Designing a minibinder against an acyl carrier protein dehydratase

The binder covers a surface where an arginine-rich strand lies beside a hydrophobic helical patch and loops bearing aromatic side chains. This surface belongs to the target, a 3-hydroxymyristoyl/3-hydroxydecanoyl-(acyl carrier protein) dehydratase from Actinomycetes. All structures and binding effects here are computed predictions, not measurements.

Target sequence: MTTMMLVPGFDRVVELVPGERAVAIRNIPATLPVFATHFARFPVLPGVLLLESMADLAKAALGDGHWRLRTVRGVRFRHFVGPGDQVEIRVEVTGRTDQTAQVRATARVEERVVATARGLALVAAEQPWEGTQ

Starting binder, 67 residues: QAELEDATFDLDEDSPDFEKALLALMFQAGGMSYDELKSGDPEAEEYYESQVRAFERVFGRRFRRLR

Predicted complex (target, then binder):
């Protein structure tokens, strides 16, 4: 059985070029639990959830390994995202070593750029070692 | 519409200003104010907690709550 390519947190992967870039779609359903409390008069997707999507796709583009987001530079939220929006996340790997990676990210709804991150700096995550407390 | 602020945020988990930068991002992106959180409004507190948990997932570490 061929394993389907899935990236958790996304509804569709449009493009995945390992070590280079990825593009994926996340639909924003009105039933997301966050909209019940954020906010009844103005449902808005919190910007951190867009950042989480960017980071998740960045990790997928990097491939194997455990990556942790260390630094985000140039994070900008340009337009609100709400129920019913379809968000396209695009990431590009701009640099990588064995222990670090640099990724640029953009989020779009239709023709609008709704968020950008000029630099996501990820580091190889250390696994907890038994006996470390 | 009133558009989101065009400011750039830098988030560095090792920066002494990291928690301040997180708070600025939470309040800008979500429309909640720090005063609303301090009022003890359950809706504001629930939003704050959900945002902190999201940042903890993104950065892979725990953050101290303001309260």
């Amino acid at each position: 059985m061929t394993t389907m390519m899935l990236v958790p947190g996304f509804d569709r992967v449009v493009e995945l070029v390992p070590g280079e870039r990825a593009v994926a779609i996340r639909n924003i359903p009105a039933t997301l639990p966050v909209f019940a409390t954020h906010f009844a008069r103005f449902p808005v997707l919190p910007g951190v959830l867009l950042l989480e999507s960017m980071a998740d796709l960045a990790k997928a583009a990097l491939g194997d390994g455990h990556w942790r987001l260390r630094t985000v530079r140039g994070v900008r939220f340009r337009h609100f995202v709400g129920p019913g929006d379809q968000v396209e996340i695009r990431v590009e790997v701009t640099g990588r070593t064995d222990q670090t990676a640099q990724v640029r990210a953009t989020a779009r709804v239709e023709e609008r750029v709704v968020a950008t991150a000029r630099g996501l700096a990820l580091v190889a995550a250390e696994q907890p070692w038994e006996g470390t407390q | 519409q009133a558009e989101l602020e065009d400011a750039t945020f830098d988030l560095d988990e090792d920066s002494p200003d990291f928690e301040k930068a997180l708070l600025a991002l939470m309040f800008q992106a979500g429309g909640m104010s720090y005063d609303e959180l301090k009022s003890g409004d359950p809706e504001a507190e629930e939003y704050y907690e959900s945002q902190v948990r999201a940042f903890e997932r993104v950065f892979g570490r725990r953050f101290r709550r303001l309260r």

Each mutant is compared with the reference, the best design so far. Target residues are always labelled as such; all others belong to the binder.

Problem: Is the A29->S mutant predicted to bind the target worse?

Solution: No, better. In the first helix, A29 only grazes the target. Serine adds a hydroxyl, hydrogen bonds to the backbone of target G47 and rests against target F77, which may seat the helix more firmly. This mutant becomes the reference.

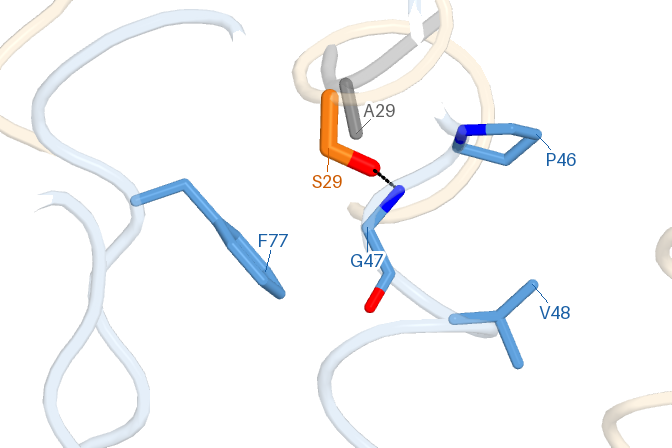
A29->S, with the old side chain gray, the new one orange, and target P46, G47, V48 and F77 blue. Here and below, any dashes link polar atoms that lie close in one sampled model; some don't hold up in repeat predictions, and the text doesn't count them.

Problem: Hypothetically, would F59->L make this binder worse or better at binding?

Solution: Far worse, by prediction. F59, in the third helix, lies against target L69 and R70. With leucine, the binder cannot be placed reliably, suggesting that this spot needs the ring's size or flat shape.

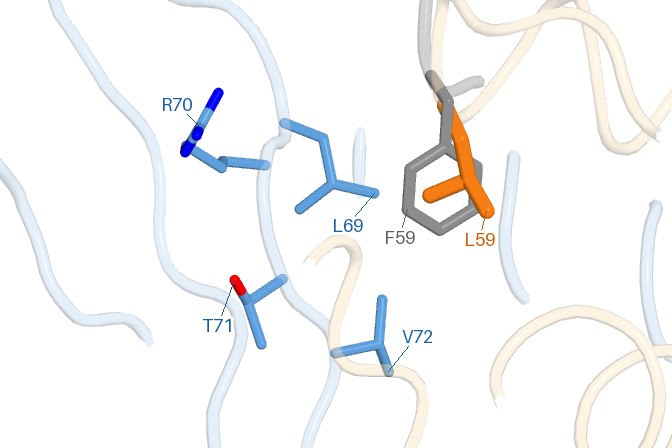
F59->L beside target L69, R70, T71 and V72.

Problem: Would ordering S50->I give me a better binder than I have now?

Solution: Yes, a better one is predicted. S50, in the third helix, hardly reaches target V34, whereas isoleucine meets both target P33 and V34. Covering this hydrophobic patch plausibly outweighs the loss of the recently gained S29 contacts. The mutation is carried forward.

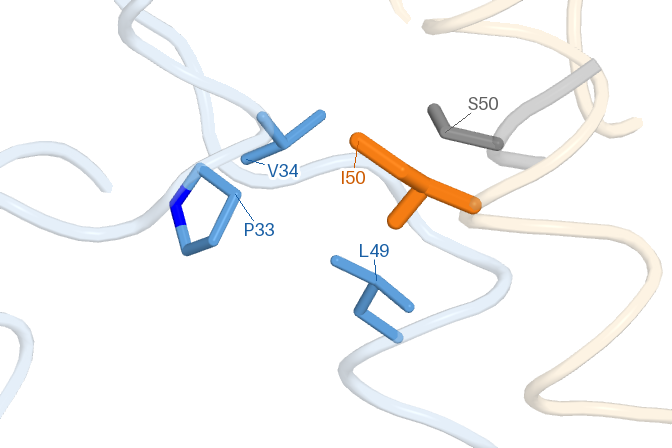
S50->I with target P33, V34 and L49.

Problem: I'm considering E36->D/I50->T. Does it bind better or worse than the reference?

Solution: Worse; predicted binding drops. E36 touches target F39, and I50 covers target P33 and V34. Neither the shorter aspartate nor the more polar threonine keeps a steady contact, so either could be responsible.

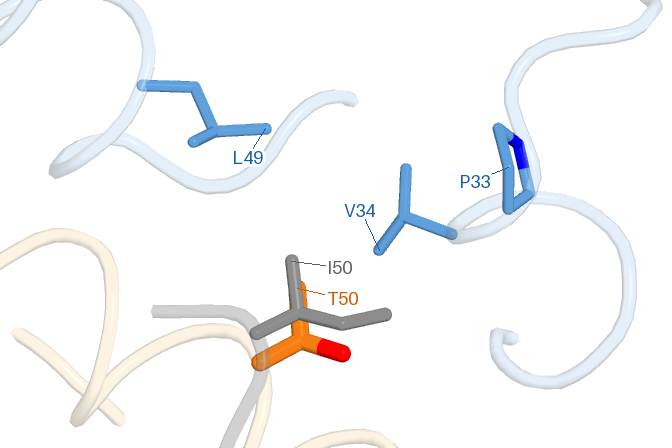
I50->T with target P33, V34 and L49.

Problem: Is R53->K/F59->L going to bind the target worse?

Solution: Yes, far worse in the prediction, with no dependable bound arrangement. R53 has no lasting contact to lose, but F59 touches target L69 and R70 and makes a backbone hydrogen bond to target R68. Given its earlier result alone, F59->L is the likely cause.

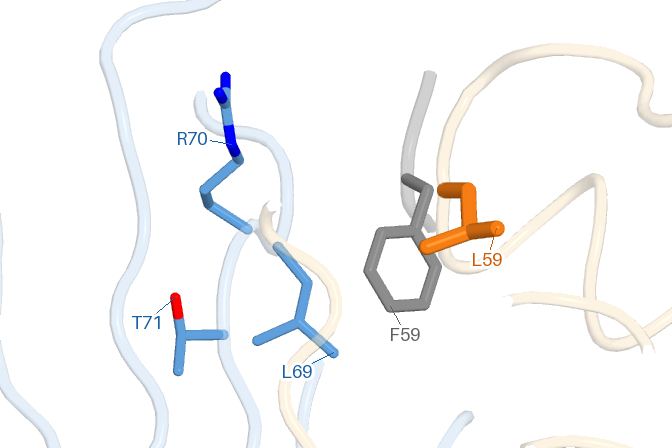
F59->L near target L69, R70 and T71.

Problem: Would Q1->Y/D41->K make binding worse or better?

Solution: Worse, as modelled. Q1 brushes target F80 and D41 rests on target F39, while neither replacement holds a contact. Both lie in loops, and their effects cannot be separated. Elsewhere, E43 loses its hydrogen bond to the backbone of target H38, which may contribute.

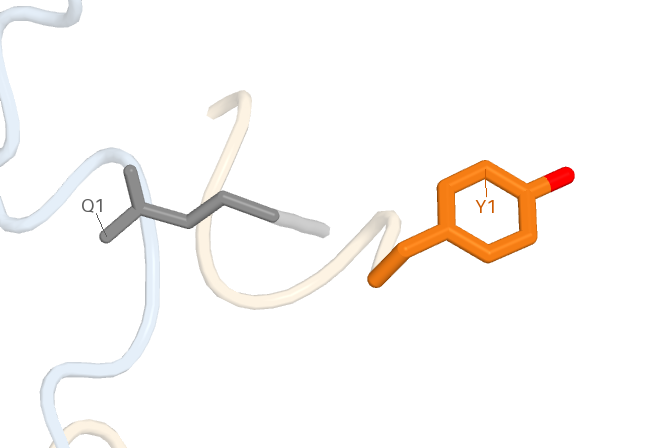
Q1->Y, with the old binder laid onto the new pose and no target residue close enough to draw.

Problem: Would ordering L4->I get me a better binder?

Solution: No, an equivalent one is expected. L4, in the opening loop, nestles against target F77, H79 and F80. The equally hydrophobic isoleucine keeps these contacts and adds packing and a backbone hydrogen bond with target R78, without evident benefit. The reference keeps leucine.

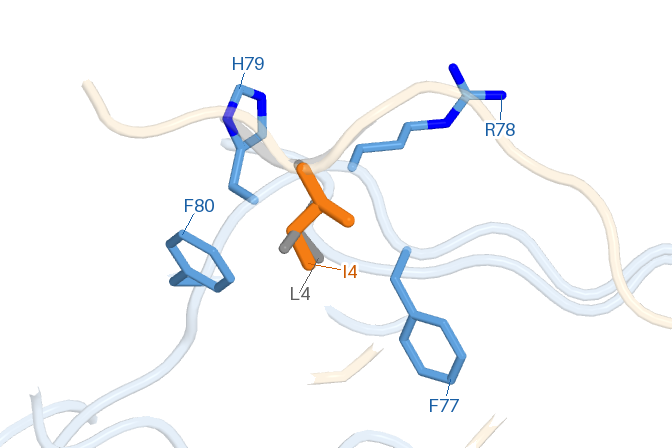
L4->I against target F77, R78, H79 and F80.

Problem: I'm deciding whether to order L11->I/A54->P. Does it bind better or worse than the reference?

Solution: Far worse; predicted binding falls sharply, and no trustworthy pose emerges. In the reference, L11 in the binder's strand pairs with the backbone of target V72, and A54 touches target E52. Proline may disrupt the third helix, though isoleucine's branching could also disturb the strand's fit.

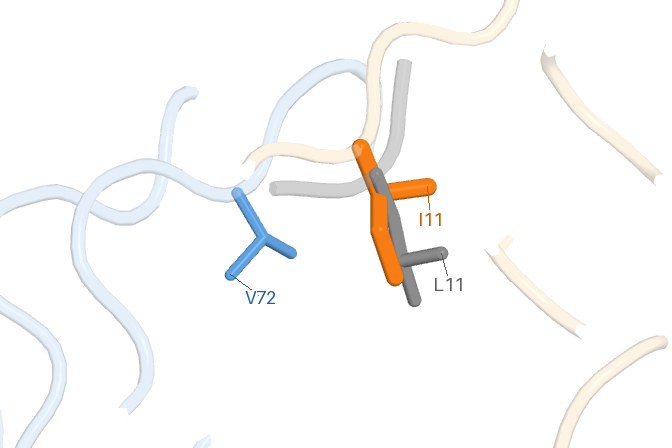
L11->I beside target V72.

Problem: Is the A2->P/L22->I mutant going to bind worse?

Solution: No, it is predicted to bind better. A2 touches target F80; proline also reaches target F42 and may stiffen the opening loop. In the first helix, L22 skims target V48, and isoleucine makes no steady contact. The contacts point toward proline, but neither mutation is tested alone. Both enter the reference.

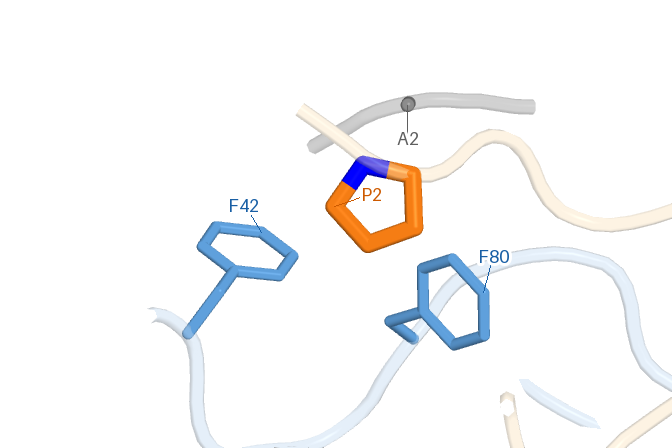
A2->P near target F42 and F80, with the old binder laid onto the new pose.

Problem: Hypothetically, would D6->Y weaken or strengthen binding?

Solution: Neither, by prediction. This loop position trades a salt bridge with target R76 for packing against target R78, and the two may roughly balance. D6 stays.

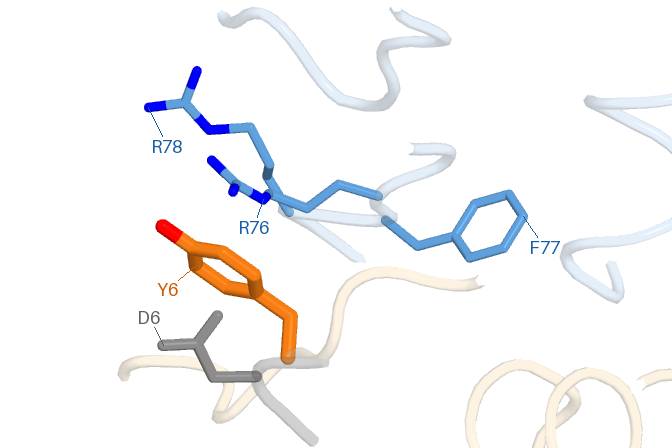
D6->Y with target R76, F77 and R78.

Problem: Would E46->V give me a better binder than I have now?

Solution: No, a comparable one in the model. Glutamate and valine both lean on target T37 from the third helix, so the negative charge seems dispensable. The reference is unchanged.

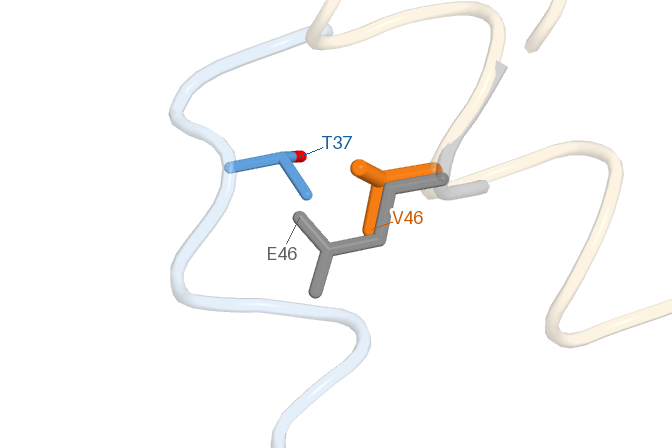
E46->V next to target T37.

Problem: I'm weighing an order of I50->V/R61->D. Does it bind better or worse than the reference?

Solution: Far worse; computed binding drops steeply. The smaller valine keeps target V34 but loses target P33. Loop residue R61 grazes target W129, whereas aspartate reverses the charge and has no stable contact. Backbone hydrogen bonds from E13 to target R70 and from S29 to target G47 also vanish, suggesting a wider shift that either mutation might cause.

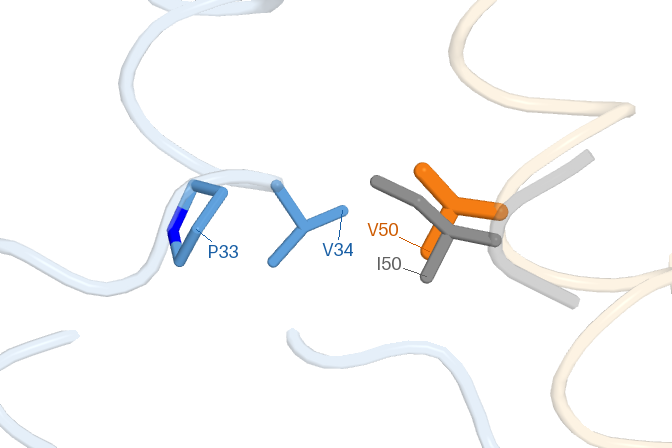
I50->V with target P33 and V34.

Problem: Is D14->E expected to bind the target worse?

Solution: No, about equally. The longer loop side chain still touches target R70, but positions 13 and 14 both lose their salt bridges to it. Those bridges apparently add little. D14 is retained.

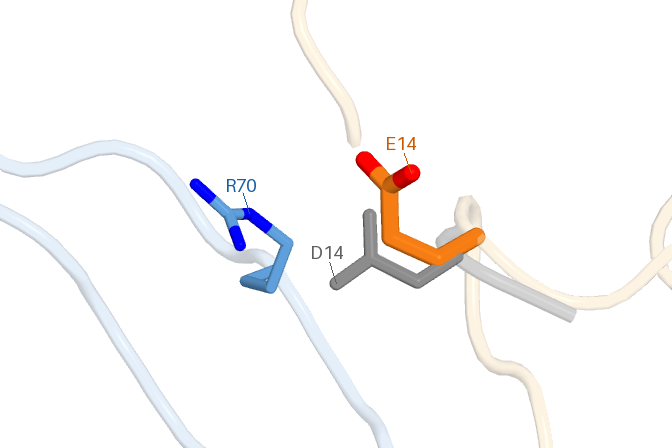
D14->E beside target R70.

Problem: Would E5->R/E46->R make this binder worse or better?

Solution: Neither, according to the prediction. Position 5 still only skims target F77, and position 46 still rests on target T37. Neither glutamate has a salt bridge with the target, which may explain why charge reversal is tolerated. The reference stands.

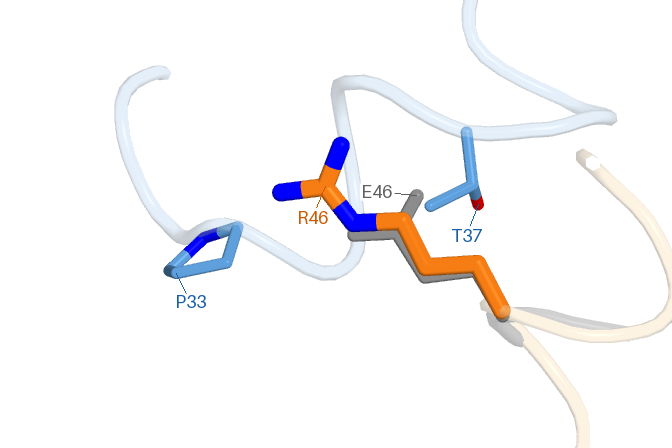
E46->R near target P33 and T37.

Problem: Would ordering L11->M give me a stronger binder?

Solution: No, predicted binding is equivalent. Like leucine, methionine packs against target V72 and pairs with its backbone, so a flexible hydrophobic substitute seems to fit. L11 stays.

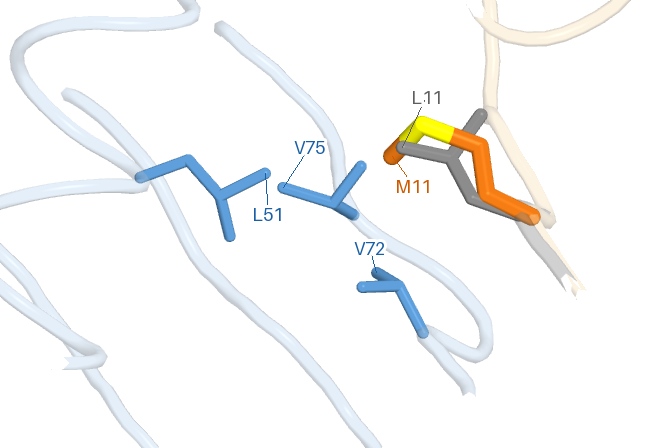
L11->M among target L51, V72 and V75.

Problem: I'm considering Q1->F/Y47->A. Does it bind better or worse than the reference?

Solution: Neither; modelled binding is about the same. Position 1 touches target F42 either way. Y47 covers target V34, F39 and P46, while alanine meets only target T37. New contacts farther along the third helix, including a salt bridge from R57 to target D56, may compensate. Neither mutation is kept.

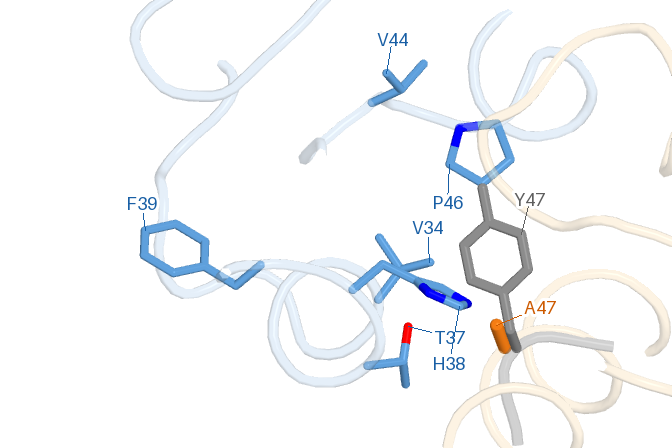
Y47->A with target V34, T37, H38, F39, V44 and P46.

Problem: Is E13->R/E46->N going to bind the target worse?

Solution: No, about equally, by prediction. Arginine gives up the salt bridges of E13 with target R68 and R70 and puts a like charge near target R68, while asparagine lets go of target T37. The backbone hydrogen bond and packing with target R70 survive and may matter more than charge. The reference remains.

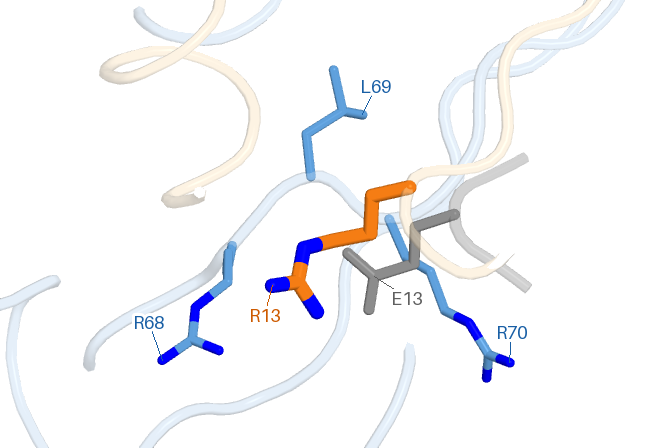
E13->R alongside target R68, L69 and R70.

Problem: Hypothetically, would L25->F/G60->E make binding worse or better?

Solution: Better, as computed. From the first helix, L25 touches target V48 and F77; the larger phenylalanine also reaches target G47, L51 and V75, apparently filling a hydrophobic hollow. Loop residue G60 scarcely meets target W129, whereas glutamate forms a salt bridge with target K59, hydrogen bonds to target H66 and lies against target R68. Either or both could supply the gain, and both are kept.

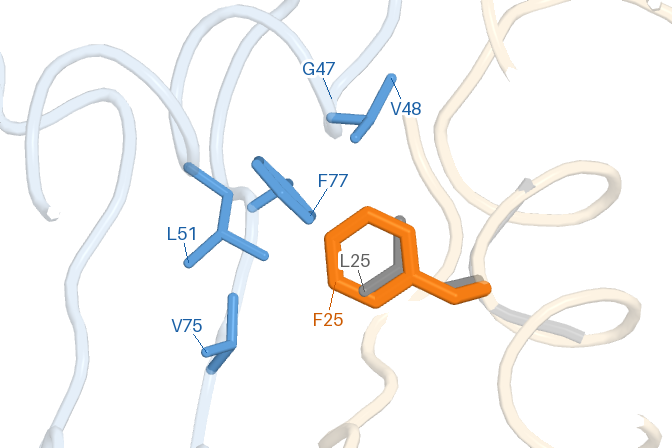
L25->F with target G47, V48, L51, V75 and F77.

The best design overall carries A2->P/L22->I/L25->F/A29->S/S50->I/G60->E. It is predicted to bind far better than the start, with a confidently modelled interface.

Final sequence: QPELEDATFDLDEDSPDFEKAILAFMFQSGGMSYDELKSGDPEAEEYYEIQVRAFERVFERRFRRLR

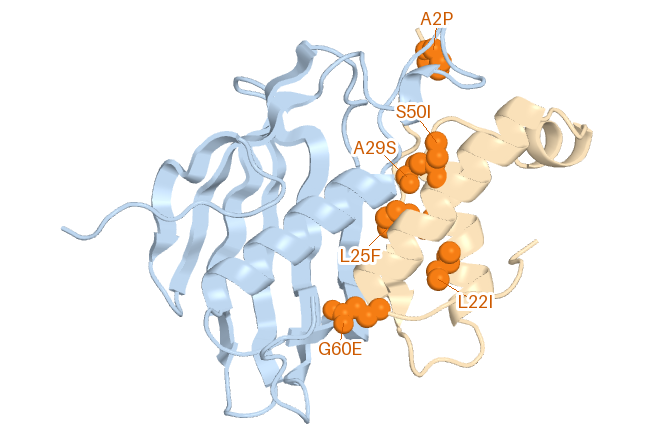
The final complex, with the target pale blue, the binder pale orange and side chains that differ from the start as orange spheres.

For this target, the predictions favor backbone pairing from F9, L11 and E13 to the target strand between R70 and V75, supported by hydrophobic packing. That means phenylalanine at 59 against target L69, isoleucine at 50 by target V34, leucine or isoleucine at 4, and leucine or methionine at 11. A small, polar serine suits position 29 near target G47. Phenylalanine at 25 with glutamate at 60, and proline at 2 with isoleucine at 22, are favored as pairs.

Position 46 tolerates varied side chains, and the salt bridges from 6, 13 and 14 appear replaceable. The predictions argue against leucine at 59. Less certainly, because these mutations come with others, they also disfavor proline at 54, isoleucine at 11, smaller side chains at 36 or 50, tyrosine at 1, and charge reversal at 41 or 61.